# A nanobody against a YopX domain protein

The target is a YopX protein domain-containing protein from Bacteroidota.

Target sequence: MKYFKRHWDENRGDQYEIWGKSVWFFETGNNGEVLRQIEVYENGKILKYDNQNLEDEFGGLSDQNLDLSEFENYSIDKDEFENKWK

Starting nanobody, numbered sequentially along the chain: QVQLVESGGALVQPGGSLRLSCAASGFISRNSIMRWYRQAPGKEREWVAGMMMRTGSASYEDSVKGRFTISRDDARNTVYLQMNSLKPEDTAVYYCNVVFFGQYWGQGTQVTVSS

Predicted starting complex, target first:
């Protein structure tokens, strides 16, 4: 398992624009398949997705593998991810 | 890893219509934001329209509302910009843009609205 944390420096671009920018957390397999995803917005909103909560009215779990070469500098340990998941 | 290719730009008379296409090769996340920008000669690049891919929600710059429509074909990994009631002031190079943490840009397609 691999774990990442990365800033998304754009607002959403939809009716929830006022949520602001976000920080994203990923749990992936070794080939970049996204298993869990957390989105933390500036206004305090938190979205969580996994295989049992694939999507909602705000978005969903990434359906494409992350490009691990673009994410390699954003690695975090499992404990940081788990603390945010819970 | 993502390459974007715009097409559909042409010379058209005022009041005419065009449909621009933005075809993506490679990975496009459902969490991406797809956008259209344009740049007229001597002006800064300006945002025209955007779509949040995960919801399909679309938004438009005020001067194109009611005339331009952004849409998508997920099966072809393609986003469109339907431009109706074209005006000379719509003359510009139109760029496709994808946001997924970073930004990816196409090379643009020229739209010219002239009698």
């Amino acid at each position: 398992m691999k774990y990442f944390k990365r800033h998304w420096d754009e607002n959403r671009g939809d009716q929830y624009e006022i949520w602001g920018k976000s920080v994203w957390f990923f749990e992936t397999g070794n080939n970049g398949e996204v298993l869990r995803q957390i989105e933390v917005y500036e206004n305090g909103k938190i979205l969580k997705y996994d295989n049992q909560n694939l999507e909602d009215e705000f978005g969903g779990l990434s359906d494409q593998n992350l490009d691990l070469s673009e994410f390699e500098n954003y690695s975090i340990d499992k404990d940081e991810f788990e603390n945010k998941w819970k | 890893q993502v390459q974007l290719v715009e097409s559909g730009g042409a010379l058209v008379q005022p009041g005419g219509s065009l449909r621009l296409s933005c075809a993506a090769s490679g990975f496009i996340s459902r969490n991406s934001i797809m956008r259209w920008y344009r740049q007229a000669p001597g002006k800064e690049r300006e945002w025209v329209a955007g779509m949040m891919m995960r919801t399909g929600s679309a938004s438009y710059e005020d001067s194109v509302k009611g005339r331009f429509t952004i849409s998508r074909d997920d099966a072809r990994n393609t986003v469109y910009l339907q431009m109706n009631s074209l005006k000379p002031e719509d003359t510009a190079v139109y760029y496709c843009n994808v946001v997924f943490f970073g930004q990816y840009w196409g090379q643009g397609t020229q739209v010219t609205v002239s009698s």

All structures and binding effects described here are computed predictions rather than measurements.

## Around target W8 and the CDR2 edge

The first mutant combines R30K, M52Y and F100W. In the starting template, R30 (CDR1) contacts target E55 and D63, M52 (CDR2) lies against target R12 and D14, and F100 (CDR3) meets target W8, L66 and F71. With these substitutions, the binder is predicted to bind about as strongly, so the template stays. K30 pairs with D63, Y52 keeps both of methionine's partners, and W100 retains only W8. Gains and losses may be cancelling.

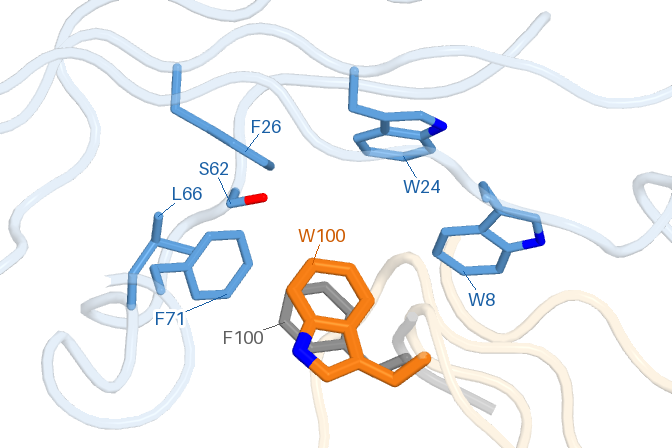
F100W near target W8, L66 and F71, with the old side chain gray, the new one orange and target residues blue. The close-ups each come from a single predicted structure, whose polar contacts are dashed; the description keeps to bonds found in a majority of the models.

F101L changes a CDR3 ring surrounded by target R6, H7, W8, W24, F26 and F71. The prediction is a severe impairment. No reliable pose emerges, which suggests that leucine cannot replace a flat ring among so many aromatics.

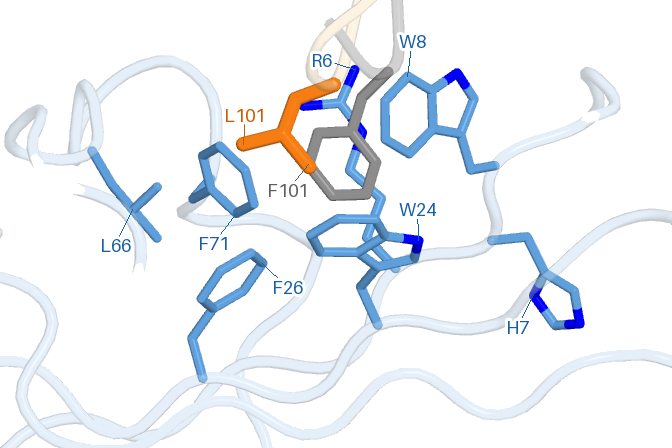
F101L among target R6, H7, W8, W24, F26 and F71.

T55R replaces a CDR2 threonine that only grazes target D14, E57 and F58. It likely disfavors complex formation. Arginine reaches target E57 and the D56 backbone but forms no salt bridge, while binder R54 loses its own to target E39. Nearby acids evidently do not guarantee a good home for a positive charge.

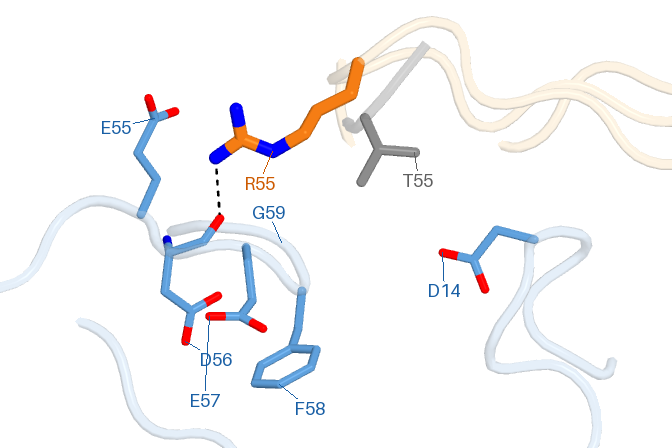
T55R beside target D56, E57 and F58.

F101W puts a larger ring into the aromatic pocket around target W8 and W24. This mutant is expected to bind less strongly. Tryptophan keeps most of phenylalanine's partners, but the pose shifts, and binder N31 and I33 lose target W24 and W8, respectively. The extra bulk probably displaces the nanobody.

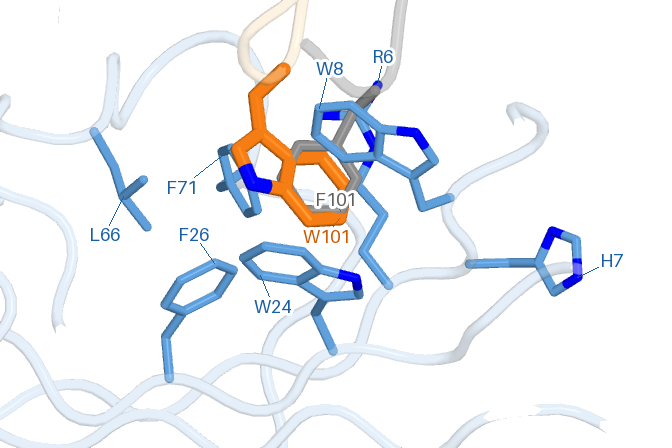
F101W among target W8, W24, F26 and F71.

F101V puts a small, branched side chain into the same pocket, and the modelled outcome is a large impairment. As with leucine, the complex has no dependable pose. Hydrophobicity alone seems insufficient here.

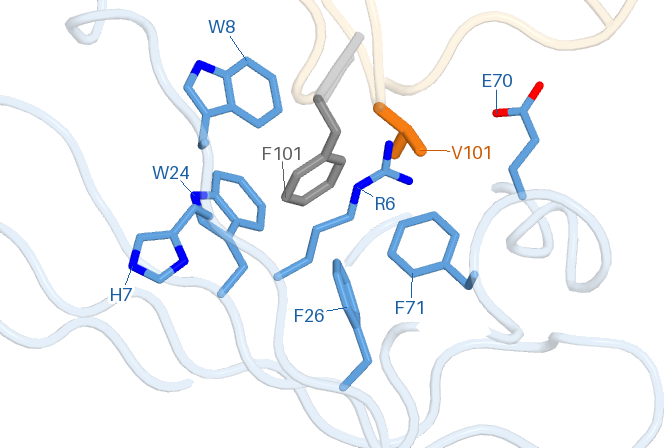
F101V, laid onto the template's pose, near target W8, W24 and F26.

R54Y replaces a CDR2 arginine that pairs with target E39, hydrogen-bonds to Y41 and touches W24 and G59, but also sits near the like charge of target R12. The substitution likely favors complex formation, and this mutant becomes the template. Tyrosine lies along target E55, G59, G60 and L61 and hydrogen-bonds to the L61 backbone. Glycines leave backbone exposed for a ring to rest on, and relief of the repulsion may also help.

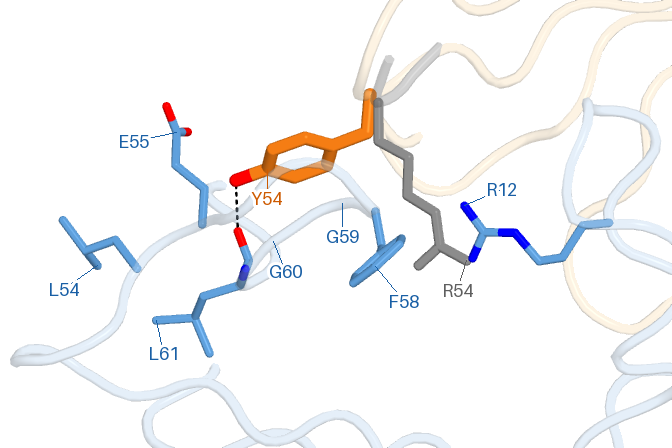
R54Y beside target E55, G59, G60 and L61.

## Along the target's E10–D14 loop

I33T changes a CDR1 isoleucine that rests against target W8 and R12. The binder is predicted to bind far less strongly. Threonine hydrogen-bonds to the R12 backbone and touches target G13, but gives up W8. With this template's neighboring residues, the polar contact apparently does not repay the lost packing.

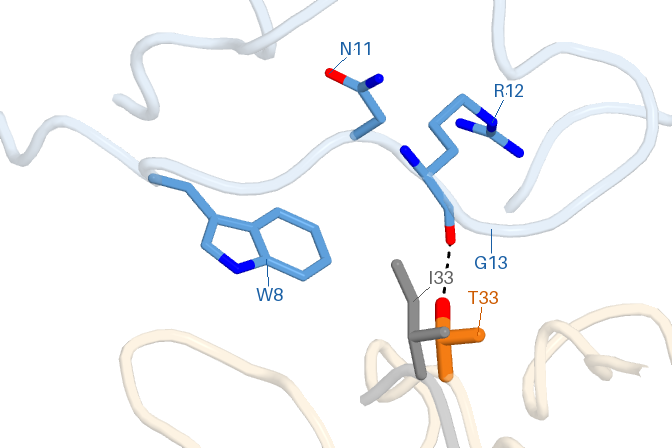
I33T near target W8, R12 and G13.

V99A trims a CDR3 valine that contacts target W8 and E10, and the result is a probable impairment. Alanine hardly reaches either residue, presumably leaving a gap beside the tryptophan.

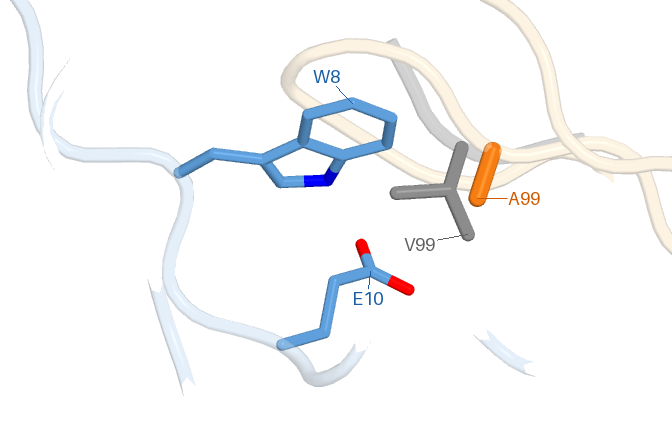
V99A beside target W8 and E10.

The next mutant joins V99A with S59V and Y104F. Besides V99's contacts, the template has S59 (CDR2) touching target D14 and hydrogen-bonding to the G13 backbone, and Y104 (CDR3) brushing target E70. The combination likely disfavors complex formation. V59 touches G13 and D14 without the hydrogen bond, A99 again falls short, and F104 makes no stable contact. V99A could account for the loss, so the other two remain hard to judge.

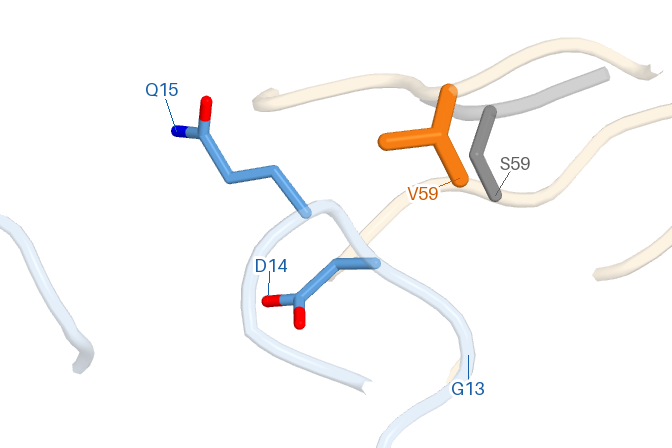
S59V beside target G13, D14 and Q15.

G50R, Y54F and G102P come together. G50 (CDR2) only skims target G13, Y54 holds the target's E55 and G59–L61 stretch, and G102 (CDR3) has no regular partner. This binder is expected to bind much less strongly. R50 forms salt bridges with target E10 and E17, and P102 touches target E70, but F54 loses G60 and L61, including the hydrogen bond. The missing hydroxyl may matter, as may crowding where the glycines were.

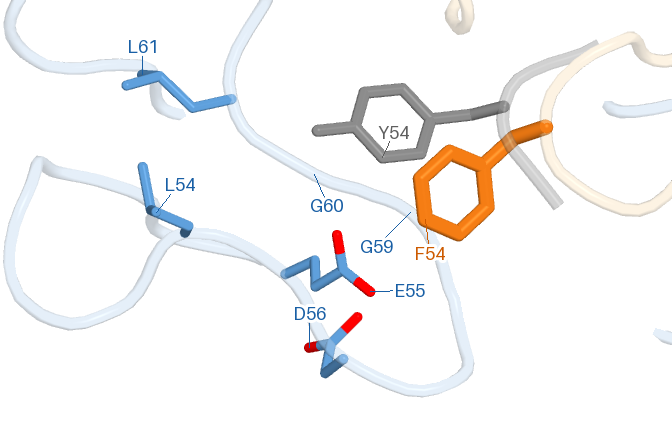
Y54F near target E55, G59, G60 and L61.

Another mutant combines I33T, M52Y and G102D. Here I33 contacts target W8 and R12, M52 touches only target D14, and G102 is unengaged. The prediction is an improvement, and all three enter the template. T33 again bonds to the R12 backbone, Y52 spans R12 and D14, and D102 pairs with target R6 despite the nearby negative charge of target E70. Binder M51 also gains a backbone-to-backbone hydrogen bond with target G13. Since I33T alone was strongly unfavorable, its effect seems to depend on its companions, though their shares cannot be separated.

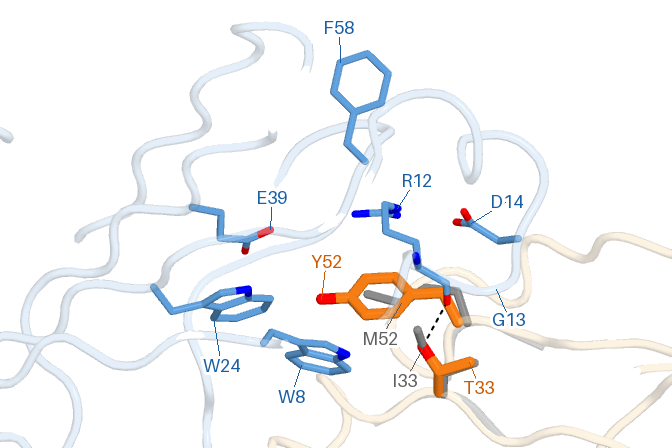
I33T and M52Y near target W8, R12, G13 and D14.

N31S, Y52N and Q103R alter one residue in each CDR. N31 touches target W24 and bonds to the G60 backbone, Y52 covers target R12 and D14, and Q103 hydrogen-bonds to target E10. Together they likely disfavor complex formation by a wide margin. Each finds a polar partner: S31 with target S62, N52 with D14 and R103 with E10. However, position 52 loses R12, and binder M51 and Y54 lose their bonds to the target backbone, which may outweigh those additions.

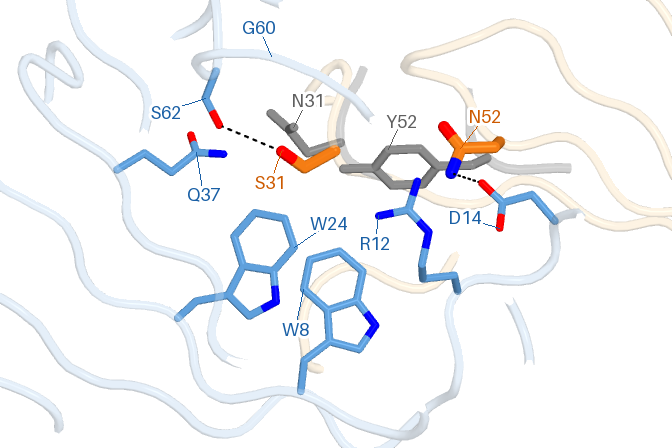
N31S and Y52N near target R12, D14, W24, G60 and S62.

R35K, S59H and V99I follow. R35 (CDR1) pairs with target E10, S59 touches target D14, and V99 meets target W8 and E10. The mutant is predicted to bind about as strongly and is not carried forward. K35 and I99 preserve the old contacts, while H59 adds target Q15 and a hydrogen bond to target E17. The loss of target G13 by binder T33 and M51 may offset that gain.

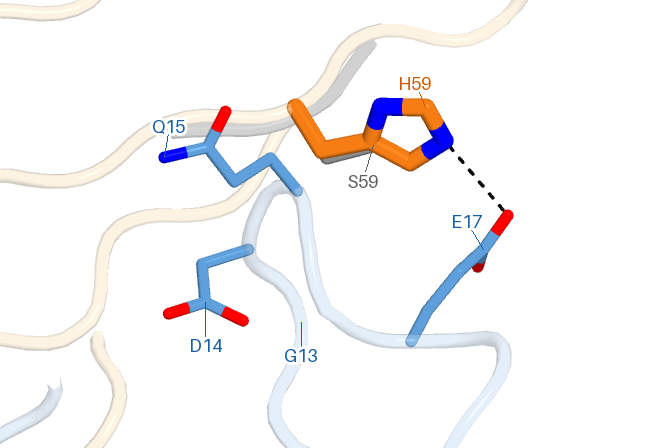
S59H beside target D14, Q15 and E17.

T33S removes a methyl group from a residue that touches target R12 and G13 and bonds to the R12 backbone. It is a probable improvement and joins the template. Serine keeps the hydrogen bond with less packing, and binder R35 gains a bond to the target N11 backbone. With Y52 and D102 present, a smaller hydroxyl side chain may let the target loop settle more comfortably.

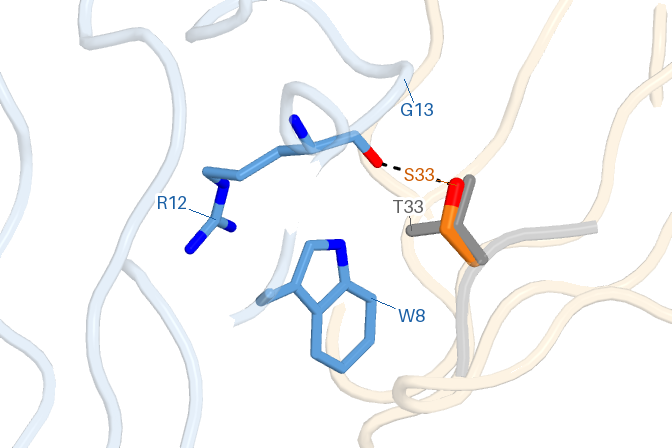
T33S near target W8, R12 and G13.

## Between target R6 and R12

S33G, Y52T and D102G change the residues that contact, respectively, the target's R12 backbone, its R12 and D14, and its R6. The set likely disfavors complex formation heavily. No trustworthy pose is found. Removing a hydroxyl, a ring and a charge at once probably strips away too much support, but none can be singled out.

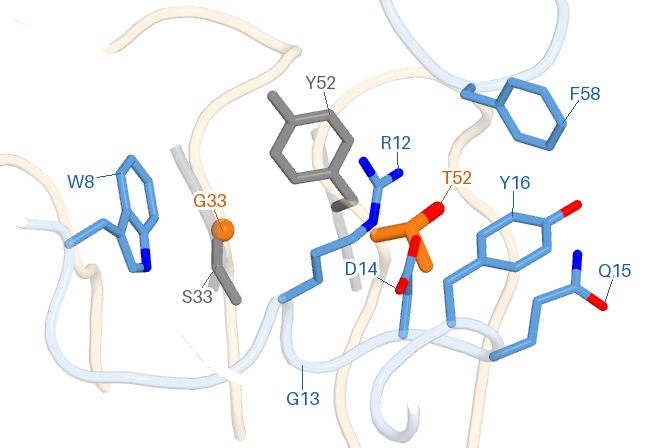
Y52T and S33G, laid onto the template's pose, near target R12, G13 and D14.

F101Y adds a hydroxyl to the ring that contacts target R6, H7, W8, W24, F26 and F71. The binder is expected to bind far less strongly, so the template stands. Tyrosine retains only R6 and F71. The pocket seems to offer neither room nor a partner for the hydroxyl, consistent with a close fit to phenylalanine.

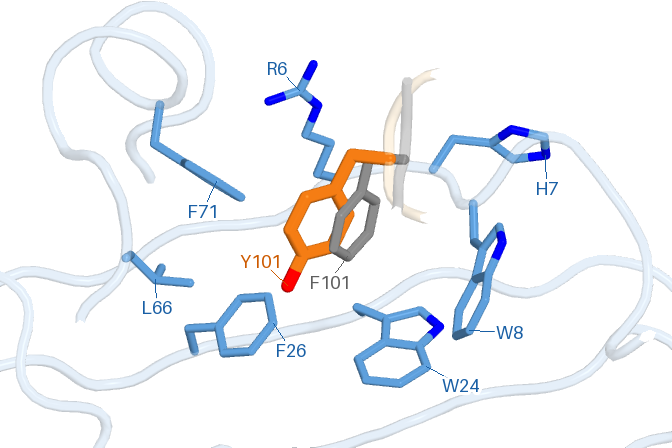
F101Y among target R6, W8, W24, F26 and F71.

## What this target wants from a binder

The best design overall carries I33S, M52Y, R54Y and G102D. It has a confidently modelled interface and is predicted to bind far better than the starting nanobody.

Final sequence: QVQLVESGGALVQPGGSLRLSCAASGFISRNSSMRWYRQAPGKEREWVAGMYMYTGSASYEDSVKGRFTISRDDARNTVYLQMNSLKPEDTAVYYCNVVFFDQYWGQGTQVTVSS

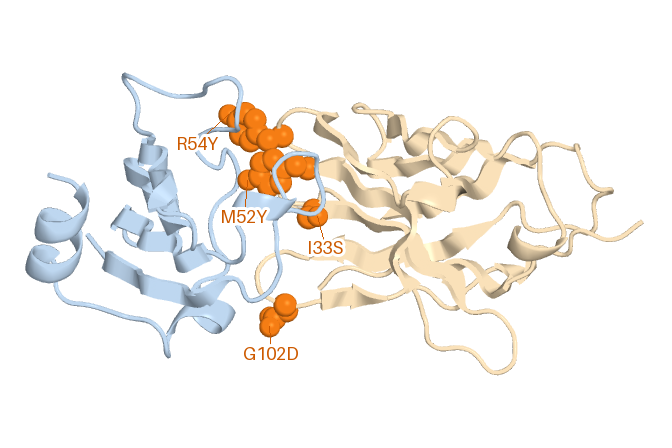
The final complex, with the target pale blue, the binder pale orange and side chains that differ from the start as orange spheres.

The predictions most clearly favor phenylalanine at binder position 101, in the pocket formed by target R6, H7, W8, W24, F26 and F71. Aliphatic, larger and hydroxylated replacements all fare worse. Nearby, position 99 needs more bulk than alanine against target W8, and tyrosine is preferred to arginine at 54, along target E55, G59 and G60.

They also favor a combination: serine at 33 bonding to the target R12 backbone, tyrosine at 52 across target R12 and D14, and aspartate at 102 facing target R6. These are best kept together, since threonine at 33 is favorable only in the company of the other two.

Avoid shrinking those three at once, placing arginine at 55, or counting on new salt bridges alone. The favored designs preserve the aromatic fit and add hydrogen bonds to the backbone of the target's N11–Q15 stretch.